Side-chain swaps in an antibody Fv against a Zobellia galactanivorans protein

The target is the T9SS type A sorting domain-containing protein from Zobellia galactanivorans.

Target sequence: MEAHPILGRDIYPNPVLDGILYLEGIDADTKNISIYSMMGYRVKSWVPDTSTKTPSIDLGQLDTGTYIMVIESNKRKIIKMIYKV

Starting Fv, numbered sequentially along each chain: VH: EVQLEQSGAELMKPGASVKISCKATGYSFTSYIMEWIKQRPGHSLEWIGEIITGNGKTYYNEKVKGKVTFTADASSNTAYMQLSSLTSEDSAVYYCARNNDGELYWGQGTTLTVSS VL: DIELTQSPATLSVTPGDSVSLSCRASQSVFILLHWYQQKSHESPRLLIKYADLLESGIPSRFSGSGSGTDFTLSINSVETEDFGVYFCQQTKKRPYTFGGGTKLDIK

Co-folded model of the target and the binder:
Amino acid sequence: MEAHPILGRDIYPNPVLDGILYLEGIDADTKNISIYSMMGYRVKSWVPDTSTKTPSIDLGQLDTGTYIMVIESNKRKIIKMIYKV
Amino acid sequence: EVQLEQSGAELMKPGASVKISCKATGYSFTSYIMEWIKQRPGHSLEWIGEIITGNGKTYYNEKVKGKVTFTADASSNTAYMQLSSLTSEDSAVYYCARNNDGELYWGQGTTLTVSS
Amino acid sequence: DIELTQSPATLSVTPGDSVSLSCRASQSVFILLHWYQQKSHESPRLLIKYADLLESGIPSRFSGSGSGTDFTLSINSVETEDFGVYFCQQTKKRPYTFGGGTKLDIK
């Protein structure tokens, strides 16, 4: 039973109100994070700095809309919806 | 631990108004969308709408426009849904749910009974 | 609005049976389709997110498949604790909508 609902594997704020998205509790072995538009285009991709508890990413250049974030590690793939305002 | 504690059951008469509360603990209240969902007995779930608790912007299902109003109080970490001009069609369980990333974390529900 | 049609409406099974529940969308929802279980007098519980990703803590006998308009929730070897109502939900487009539900009765 994998039970980490309180480990802060949250992204916030969601919606992204001021362009900055914080990533809490991502796996230390995370290889890549990608953001896709609803049309399937990858609009951003990077390797996060997992040495900090809450790495962040500037999404200020993304248009208002809904996006899909894919977080990949050796253990799992995590998908999260992002709402950009 | 994420918790959404909703106010208790309500017994109301037609024509009245009611305000259901949803107190959030265990996460940053203003960082996420709060959804509201209705379920009549023996029926499916119906999305009522949502409030972006960080800026107060609301979206309502067109079917409930004029019936419901969402508010949020960041100082108390509490979201509210007010239902007006109650009829028997409003008898249902009402849920709040935190929308983190397309996944919902649900409150326990508030049962509203509207009868004469 | 995107309508979600679930079938069958009711399914009566014996523990140990394997079952599949259908959810069909009136237009493409890509993979933004989620499955919930609801037991009597309880809040819905997330089982499968994004069509096929098993939520943490959910038994591996549950699985999801599909994309676009046709989605399936499968339960391999149903257990007595699995009875309840199963709903699909789309989050592609507001208003977000739920299917009508499939009631799983255990004989």

All structures and binding effects described here are computed predictions, and none has been measured.

Valine in place of VL Leu32 would impair recognition of the target. True? Not true; predicted recognition stays steady, and leucine is kept. Leucine rests against target Met38 and Met81. Valine touches both and adds target Ile68, while VL Phe30 gains target Gly40 and VL Thr91 loses target Met81. These changes may simply cancel out.

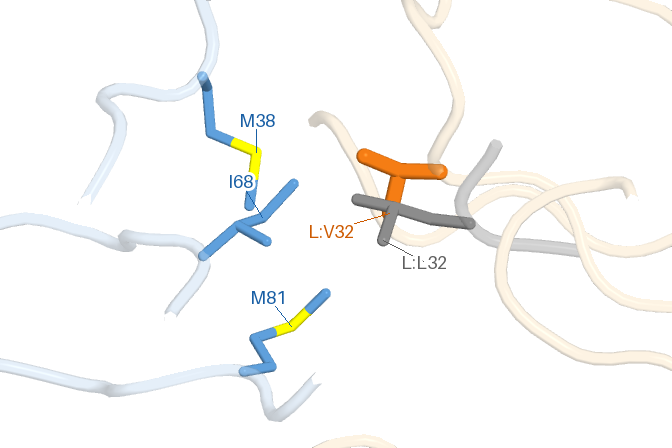
Valine in place of VL Leu32, with the old side chain gray, the new one orange and target Met38, Ile68 and Met81 blue. Only one of the repeated predictions is pictured each time, with dashes for its possible hydrogen bonds; some don't hold up in repeat predictions, and the text doesn't count them.

Is tyrosine in place of VH Ile52 a help, a hindrance, or neither for binding? A predicted help, and this mutant becomes the baseline, the design on which further swaps are made and judged. Isoleucine in CDR-H2 touches target Pro15, whereas tyrosine reaches Val85 as well. The broad ring probably covers more nonpolar surface, outweighing a lost hydrogen bond between VH Asn100 and target Asp10.

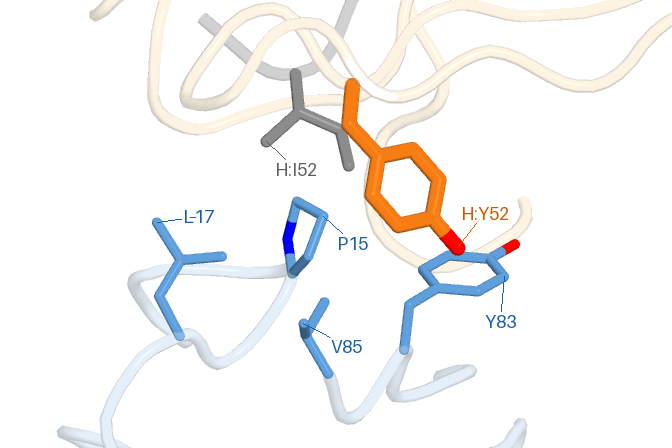
Tyrosine in place of VH Ile52, with target Pro15, Leu17, Tyr83 and Val85.

Will glutamine in place of VH Asp101 let the binder engage the target more strongly? No, far less strongly in the prediction. This CDR-H3 aspartate lies against target Ile11 and Lys80, forms a salt bridge with that lysine, and hydrogen-bonds to target Asn14 and, backbone to backbone, Met81. The mutant cannot be placed reliably on the target. Both the lost charge and the extra length may contribute.

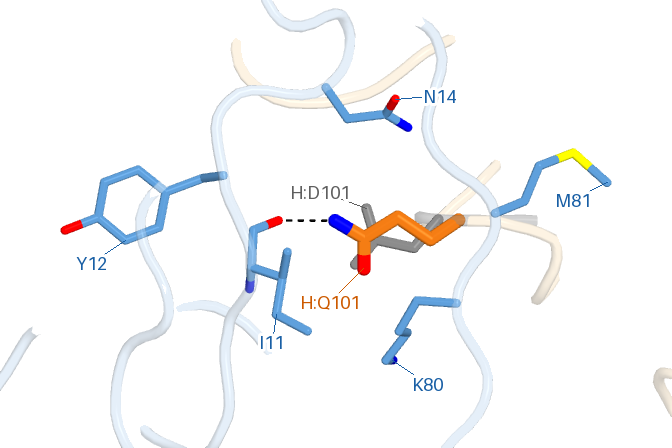
Glutamine in place of VH Asp101, with target Ile11, Asn14, Lys80 and Met81.

If methionine in place of VL Leu32 were the only difference from the baseline, would binding remain the same? No, it is predicted to decrease. Both side chains meet target Met38, Ile68 and Met81, so the contacts do not explain the loss. Holding the more flexible methionine still may carry a cost.

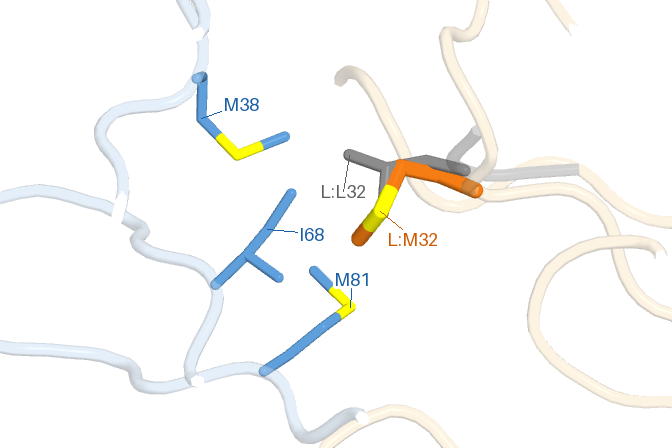
Methionine in place of VL Leu32, with target Met38, Ile68 and Met81.

Arginine in place of VH Asp101 would impair recognition. True? True, modelled recognition is severely impaired. Aspartate pairs with the positive charge of target Lys80, but with arginine no dependable bound arrangement emerges. A long, positive side chain plausibly both crowds the site and repels the lysine.

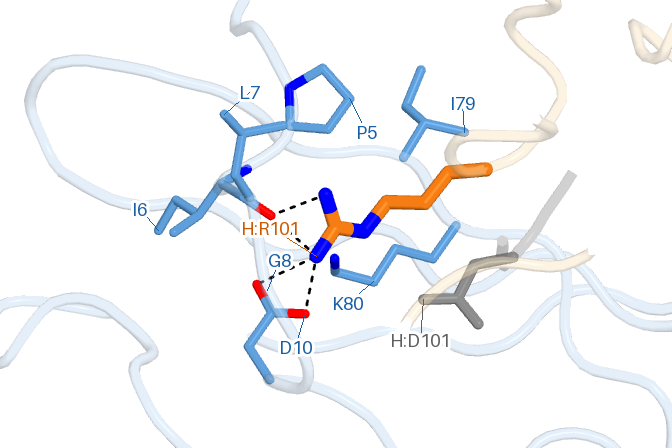
Arginine in place of VH Asp101, with target residues including Asp10, Ile79 and Lys80.

What is the verdict on leucine in place of VH Ser31: help, hindrance, or neither? A help, by prediction, and the swap joins the baseline. Serine in CDR-H1 offers only a backbone hydrogen bond with target Asn14. Leucine keeps it and settles against target Tyr12 and Pro13, whose rings likely suit a nonpolar partner. Nearby, VH Asn100 gains a backbone hydrogen bond to target Asn14 as VH Asp101 loses its own bond to that residue.

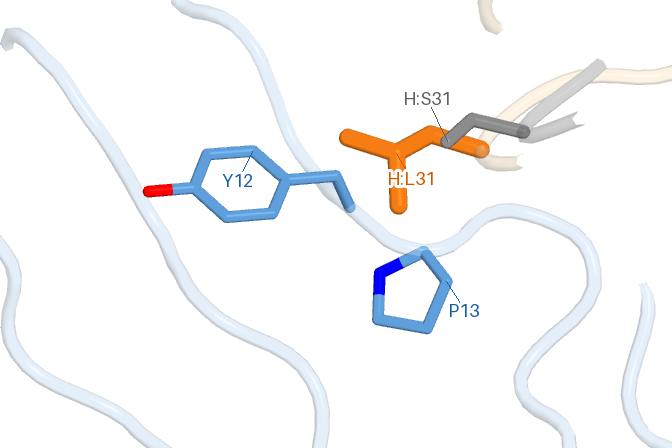
Leucine in place of VH Ser31, with target Tyr12 and Pro13.

Will glutamine in place of VH Tyr32 strengthen the hold on the target? No, the computed hold is weaker. The CDR-H1 tyrosine leans on target Tyr12, while glutamine only grazes target Asn14 and Pro15. Losing the contact between two aromatic residues is the likely cost.

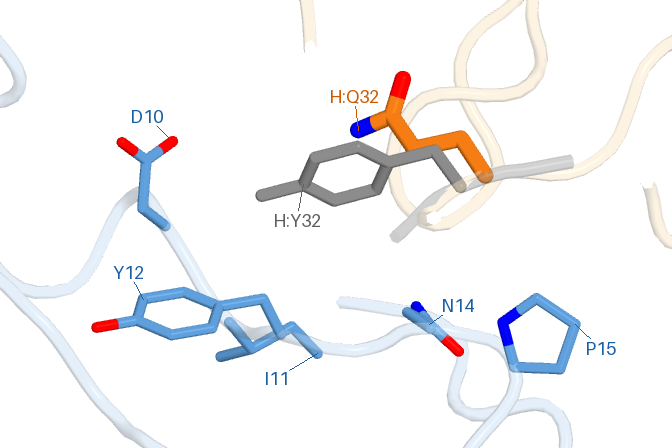
Glutamine in place of VH Tyr32, with target Tyr12, Asn14 and Pro15.

With glutamine in place of VH Gly102 as the only change, would binding remain the same? No, it is expected to fall sharply. This CDR-H3 glycine makes only faint contact with target Met81 and Tyr83, yet the mutant has no trustworthy position on the target. There may be no room for a side chain, or the loop may need a backbone shape that favors glycine.

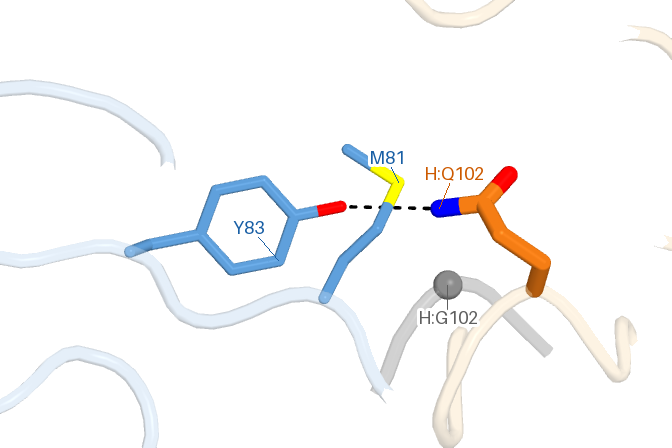
Glutamine in place of VH Gly102, with target Met81 and Tyr83.

Phenylalanine in place of VL Leu53 would impair recognition. True? True, predicted recognition suffers. Leucine in CDR-L2 sits against target Ile79, and phenylalanine keeps that contact while adding target Lys77. The contacts leave the decline unexplained, and show that touching more residues need not mean a better fit.

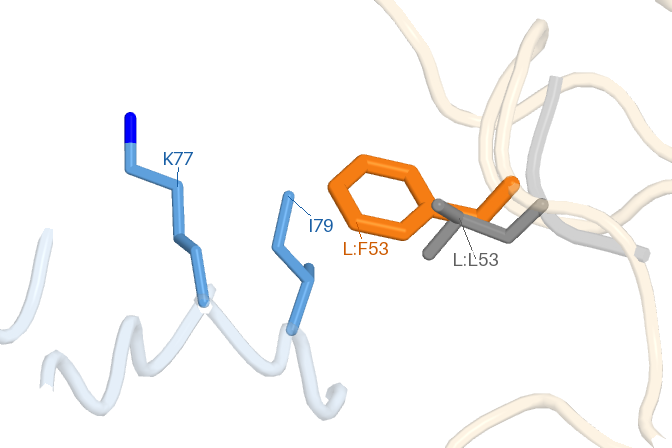
Phenylalanine in place of VL Leu53, with target Lys77 and Ile79.

Does lysine in place of VH Asn55 help binding, hinder it, or do neither? It hinders predicted binding. Asparagine in CDR-H2 hardly reaches target Leu17, whereas lysine lies against it. Target Asn14 also trades its hydrogen bond with VH Asn100 for one with VH Asp101. That rearrangement, or a charge beside a nonpolar residue, could be responsible.

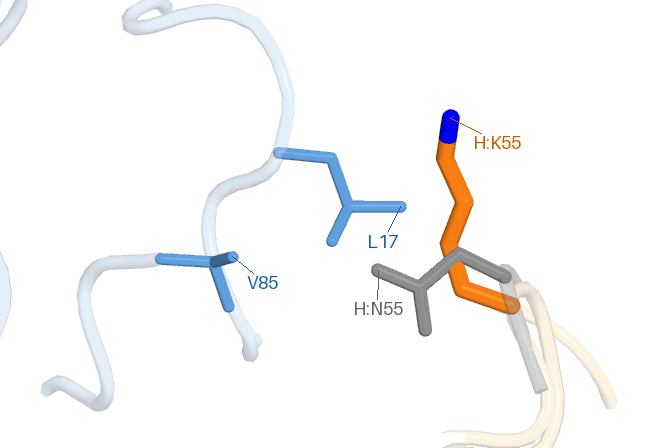
Lysine in place of VH Asn55, with target Leu17 and Val85.

Will serine in place of VH Tyr32 let the binder engage more strongly? No, less strongly, as modelled. Serine gives up the contact with target Tyr12 and merely brushes Asn14 and Pro15, and the bond from VH Asn100 to target Asn14 disappears. Like glutamine, it seems unable to stand in for the ring.

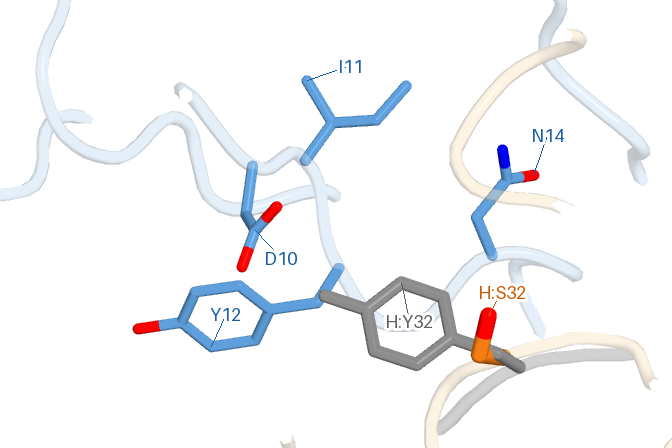
Serine in place of VH Tyr32, with target Asp10, Ile11, Tyr12 and Asn14.

If asparagine in place of VL Lys92 were the sole change, would binding hold level? No, it is computed to drop. Lysine in CDR-L3 rests on target Met38, while asparagine hydrogen-bonds to that residue's backbone. VL Phe30 gains target Gly40, but VH Asn100 loses its bond to target Asn14. Lysine's long hydrocarbon stem may suit methionine better than a short amide does.

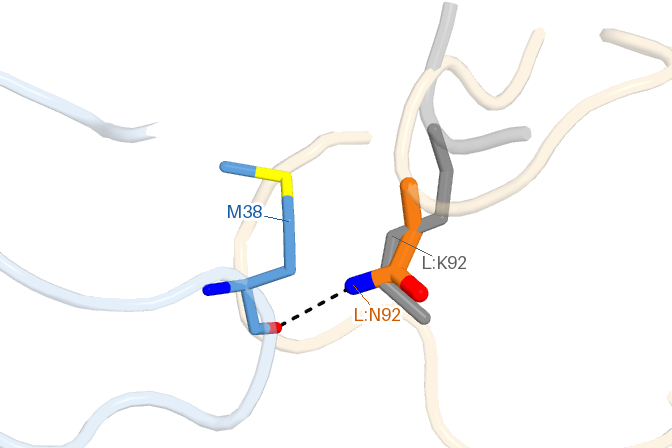
Asparagine in place of VL Lys92, with target Met38.

Leucine in place of VH Asp101 would impair recognition. True? True, and the predicted loss is large. No reliable complex emerges for this mutant. Leucine branches at the same carbon as aspartate, but it is bulkier and cannot form the salt bridge with target Lys80, and both differences probably matter.

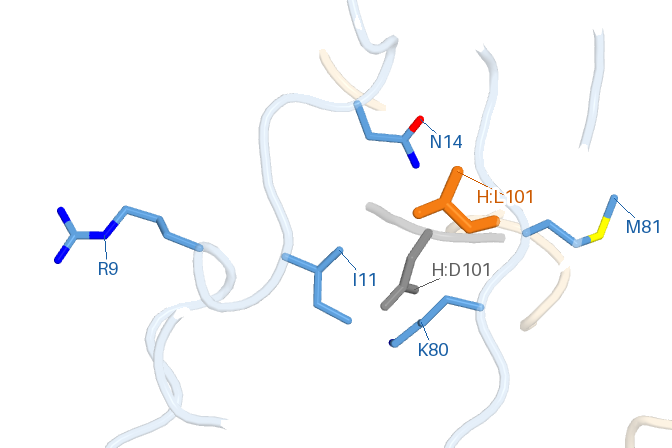
Leucine in place of VH Asp101, with target Ile11, Asn14, Lys80 and Met81.

Is leucine in place of VH Gly102 a help, a hindrance, or neither? A major hindrance in the prediction. Glycine skims target Met81 and Tyr83, but leucine finds no lasting partner. Its neighbors suffer too: VH Asn99 stops resting on target Tyr83, VH Asn100 loses target Asn14, and VH Asp101 loses target Ile11. A side chain here appears to displace the loop, which would also fit the glutamine result.

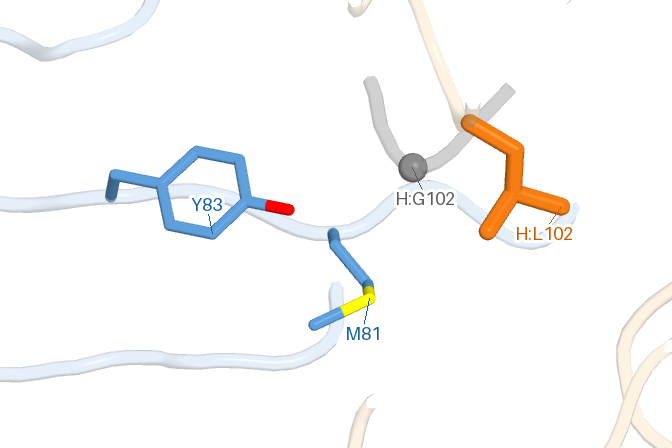
Leucine in place of VH Gly102, with target Met81 and Tyr83.

Will threonine in place of VH Asp101 make the binder hold more tightly? No, less tightly by prediction, though the loss is smaller than with glutamine, arginine or leucine. Threonine keeps the contacts with target Ile11 and Lys80 and the backbone bond with Met81, but lacks the salt bridge. New contacts from VL Ile31 to target Ile79 and VL Tyr50 to target Lys80 do not make up the difference. A compact side chain seems to preserve the fit, with negative charge adding to it.

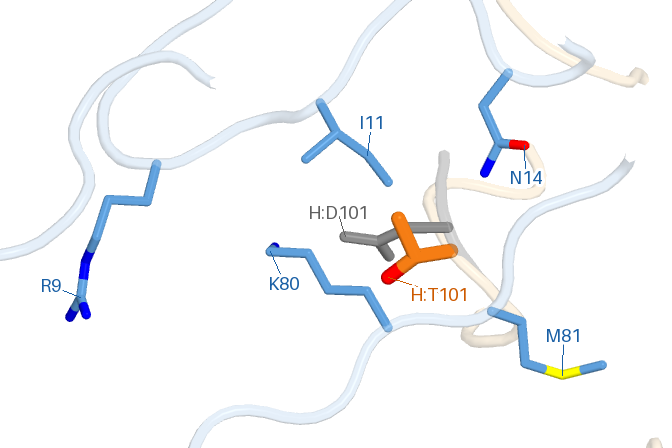
Threonine in place of VH Asp101, with target Ile11, Asn14, Lys80 and Met81.

If isoleucine in place of VL Phe30 were the only difference, would binding remain the same? No, it is predicted to increase, and the swap is carried forward. Phenylalanine in CDR-L1 contacts target Ile68, while isoleucine only just reaches target Met38. Elsewhere, VH Tyr32 gains contact with target Asn14. The local contacts do not account for the gain, although removing the ring might let the Fv seat better.

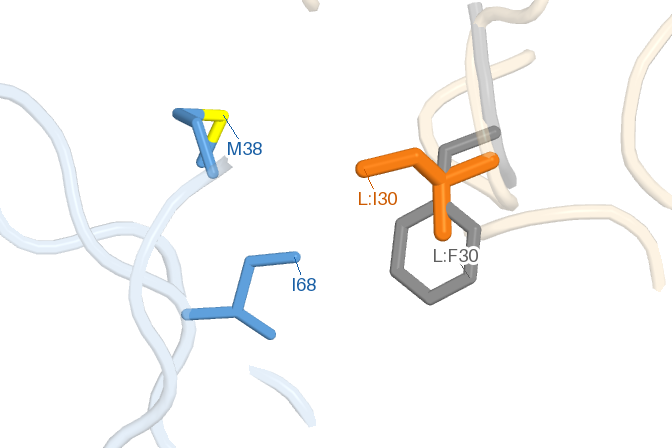
Isoleucine in place of VL Phe30, with target Met38 and Ile68.

Leucine in place of VL Ile31, together with isoleucine in place of VL Thr91, would impair recognition. True? Not true; predicted recognition improves, and both swaps enter the baseline. In CDR-L1, leucine turns a glancing touch on target Ile79 into real packing. In CDR-L3, isoleucine meets target Met81 as threonine does, but with a wholly nonpolar side chain. Either could improve the hydrophobic fit, and neither can be credited alone.

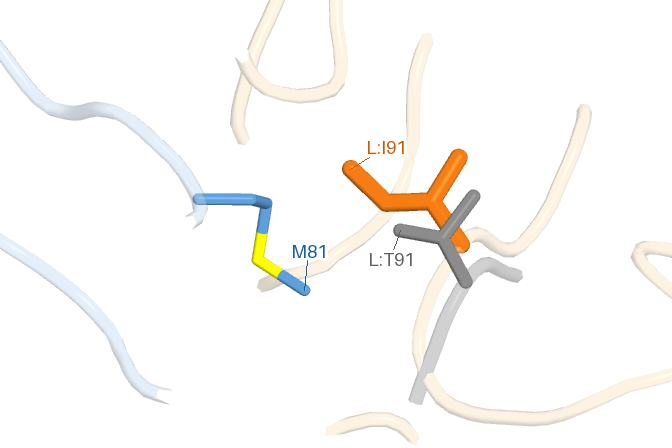
Isoleucine in place of VL Thr91, with target Met81.

What is the verdict on threonine in place of VH Asn100: help, hindrance, or neither? A computed help, and it is kept. Both residues hydrogen-bond through the backbone to target Asn14, so the contacts give no reason for the gain. Threonine's branching near the backbone may steady CDR-H3.

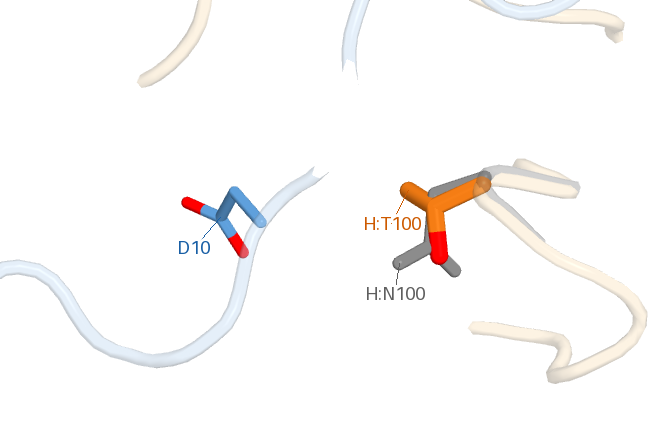
Threonine in place of VH Asn100, with target Asp10.

This mutant is the best design overall, predicted to bind far better than the start. It carries VH Leu31, Tyr52 and Thr100 with VL Ile30, Leu31 and Ile91, and its interface is modelled with confidence.

Final sequence: VH: EVQLEQSGAELMKPGASVKISCKATGYSFTLYIMEWIKQRPGHSLEWIGEIYTGNGKTYYNEKVKGKVTFTADASSNTAYMQLSSLTSEDSAVYYCARNTDGELYWGQGTTLTVSS VL: DIELTQSPATLSVTPGDSVSLSCRASQSVILLLHWYQQKSHESPRLLIKYADLLESGIPSRFSGSGSGTDFTLSINSVETEDFGVYFCQQIKKRPYTFGGGTKLDIK

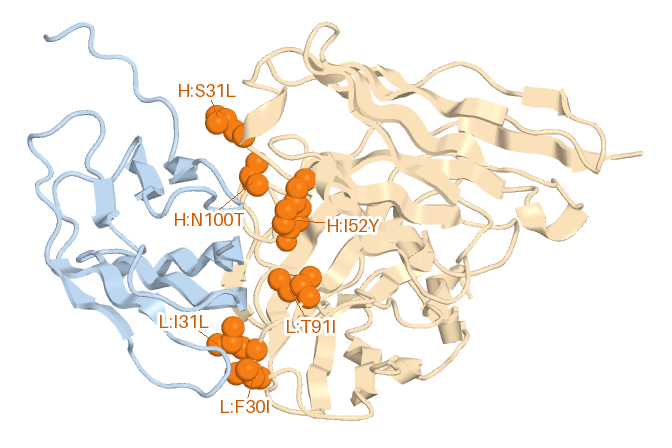
The whole final complex, with the target pale blue, the binder pale orange and side chains that differ from the start as orange spheres.

The predictions favor an interface centered on CDR-H3. VH position 101 wants a short, acidic aspartate that pairs with target Lys80 and bonds to the backbone of target Met81, and VH position 102 wants glycine. Beside them, VH Asn99 and Thr100 hydrogen-bond to target Tyr83 and Asn14, respectively.

Around that center, they favor aromatic and aliphatic packing: VH Leu31 and Tyr32 on target Tyr12, VH Tyr52 on target Pro15 and Val85, VL Leu31 and Leu53 on target Ile79, VL Leu32 (or valine) and Ile91 on target Met81, and VL Lys92 on target Met38. VH Ile33 and VL Tyr50 also make contact, but their alternatives are untested.

Above all, the predictions argue against bulkier residues at VH 101 and 102. They also disfavor trading the VH Tyr32 ring for a smaller polar group, lysine at VH 55, phenylalanine at VL 30 or 53, methionine at VL 32 and asparagine at VL 92.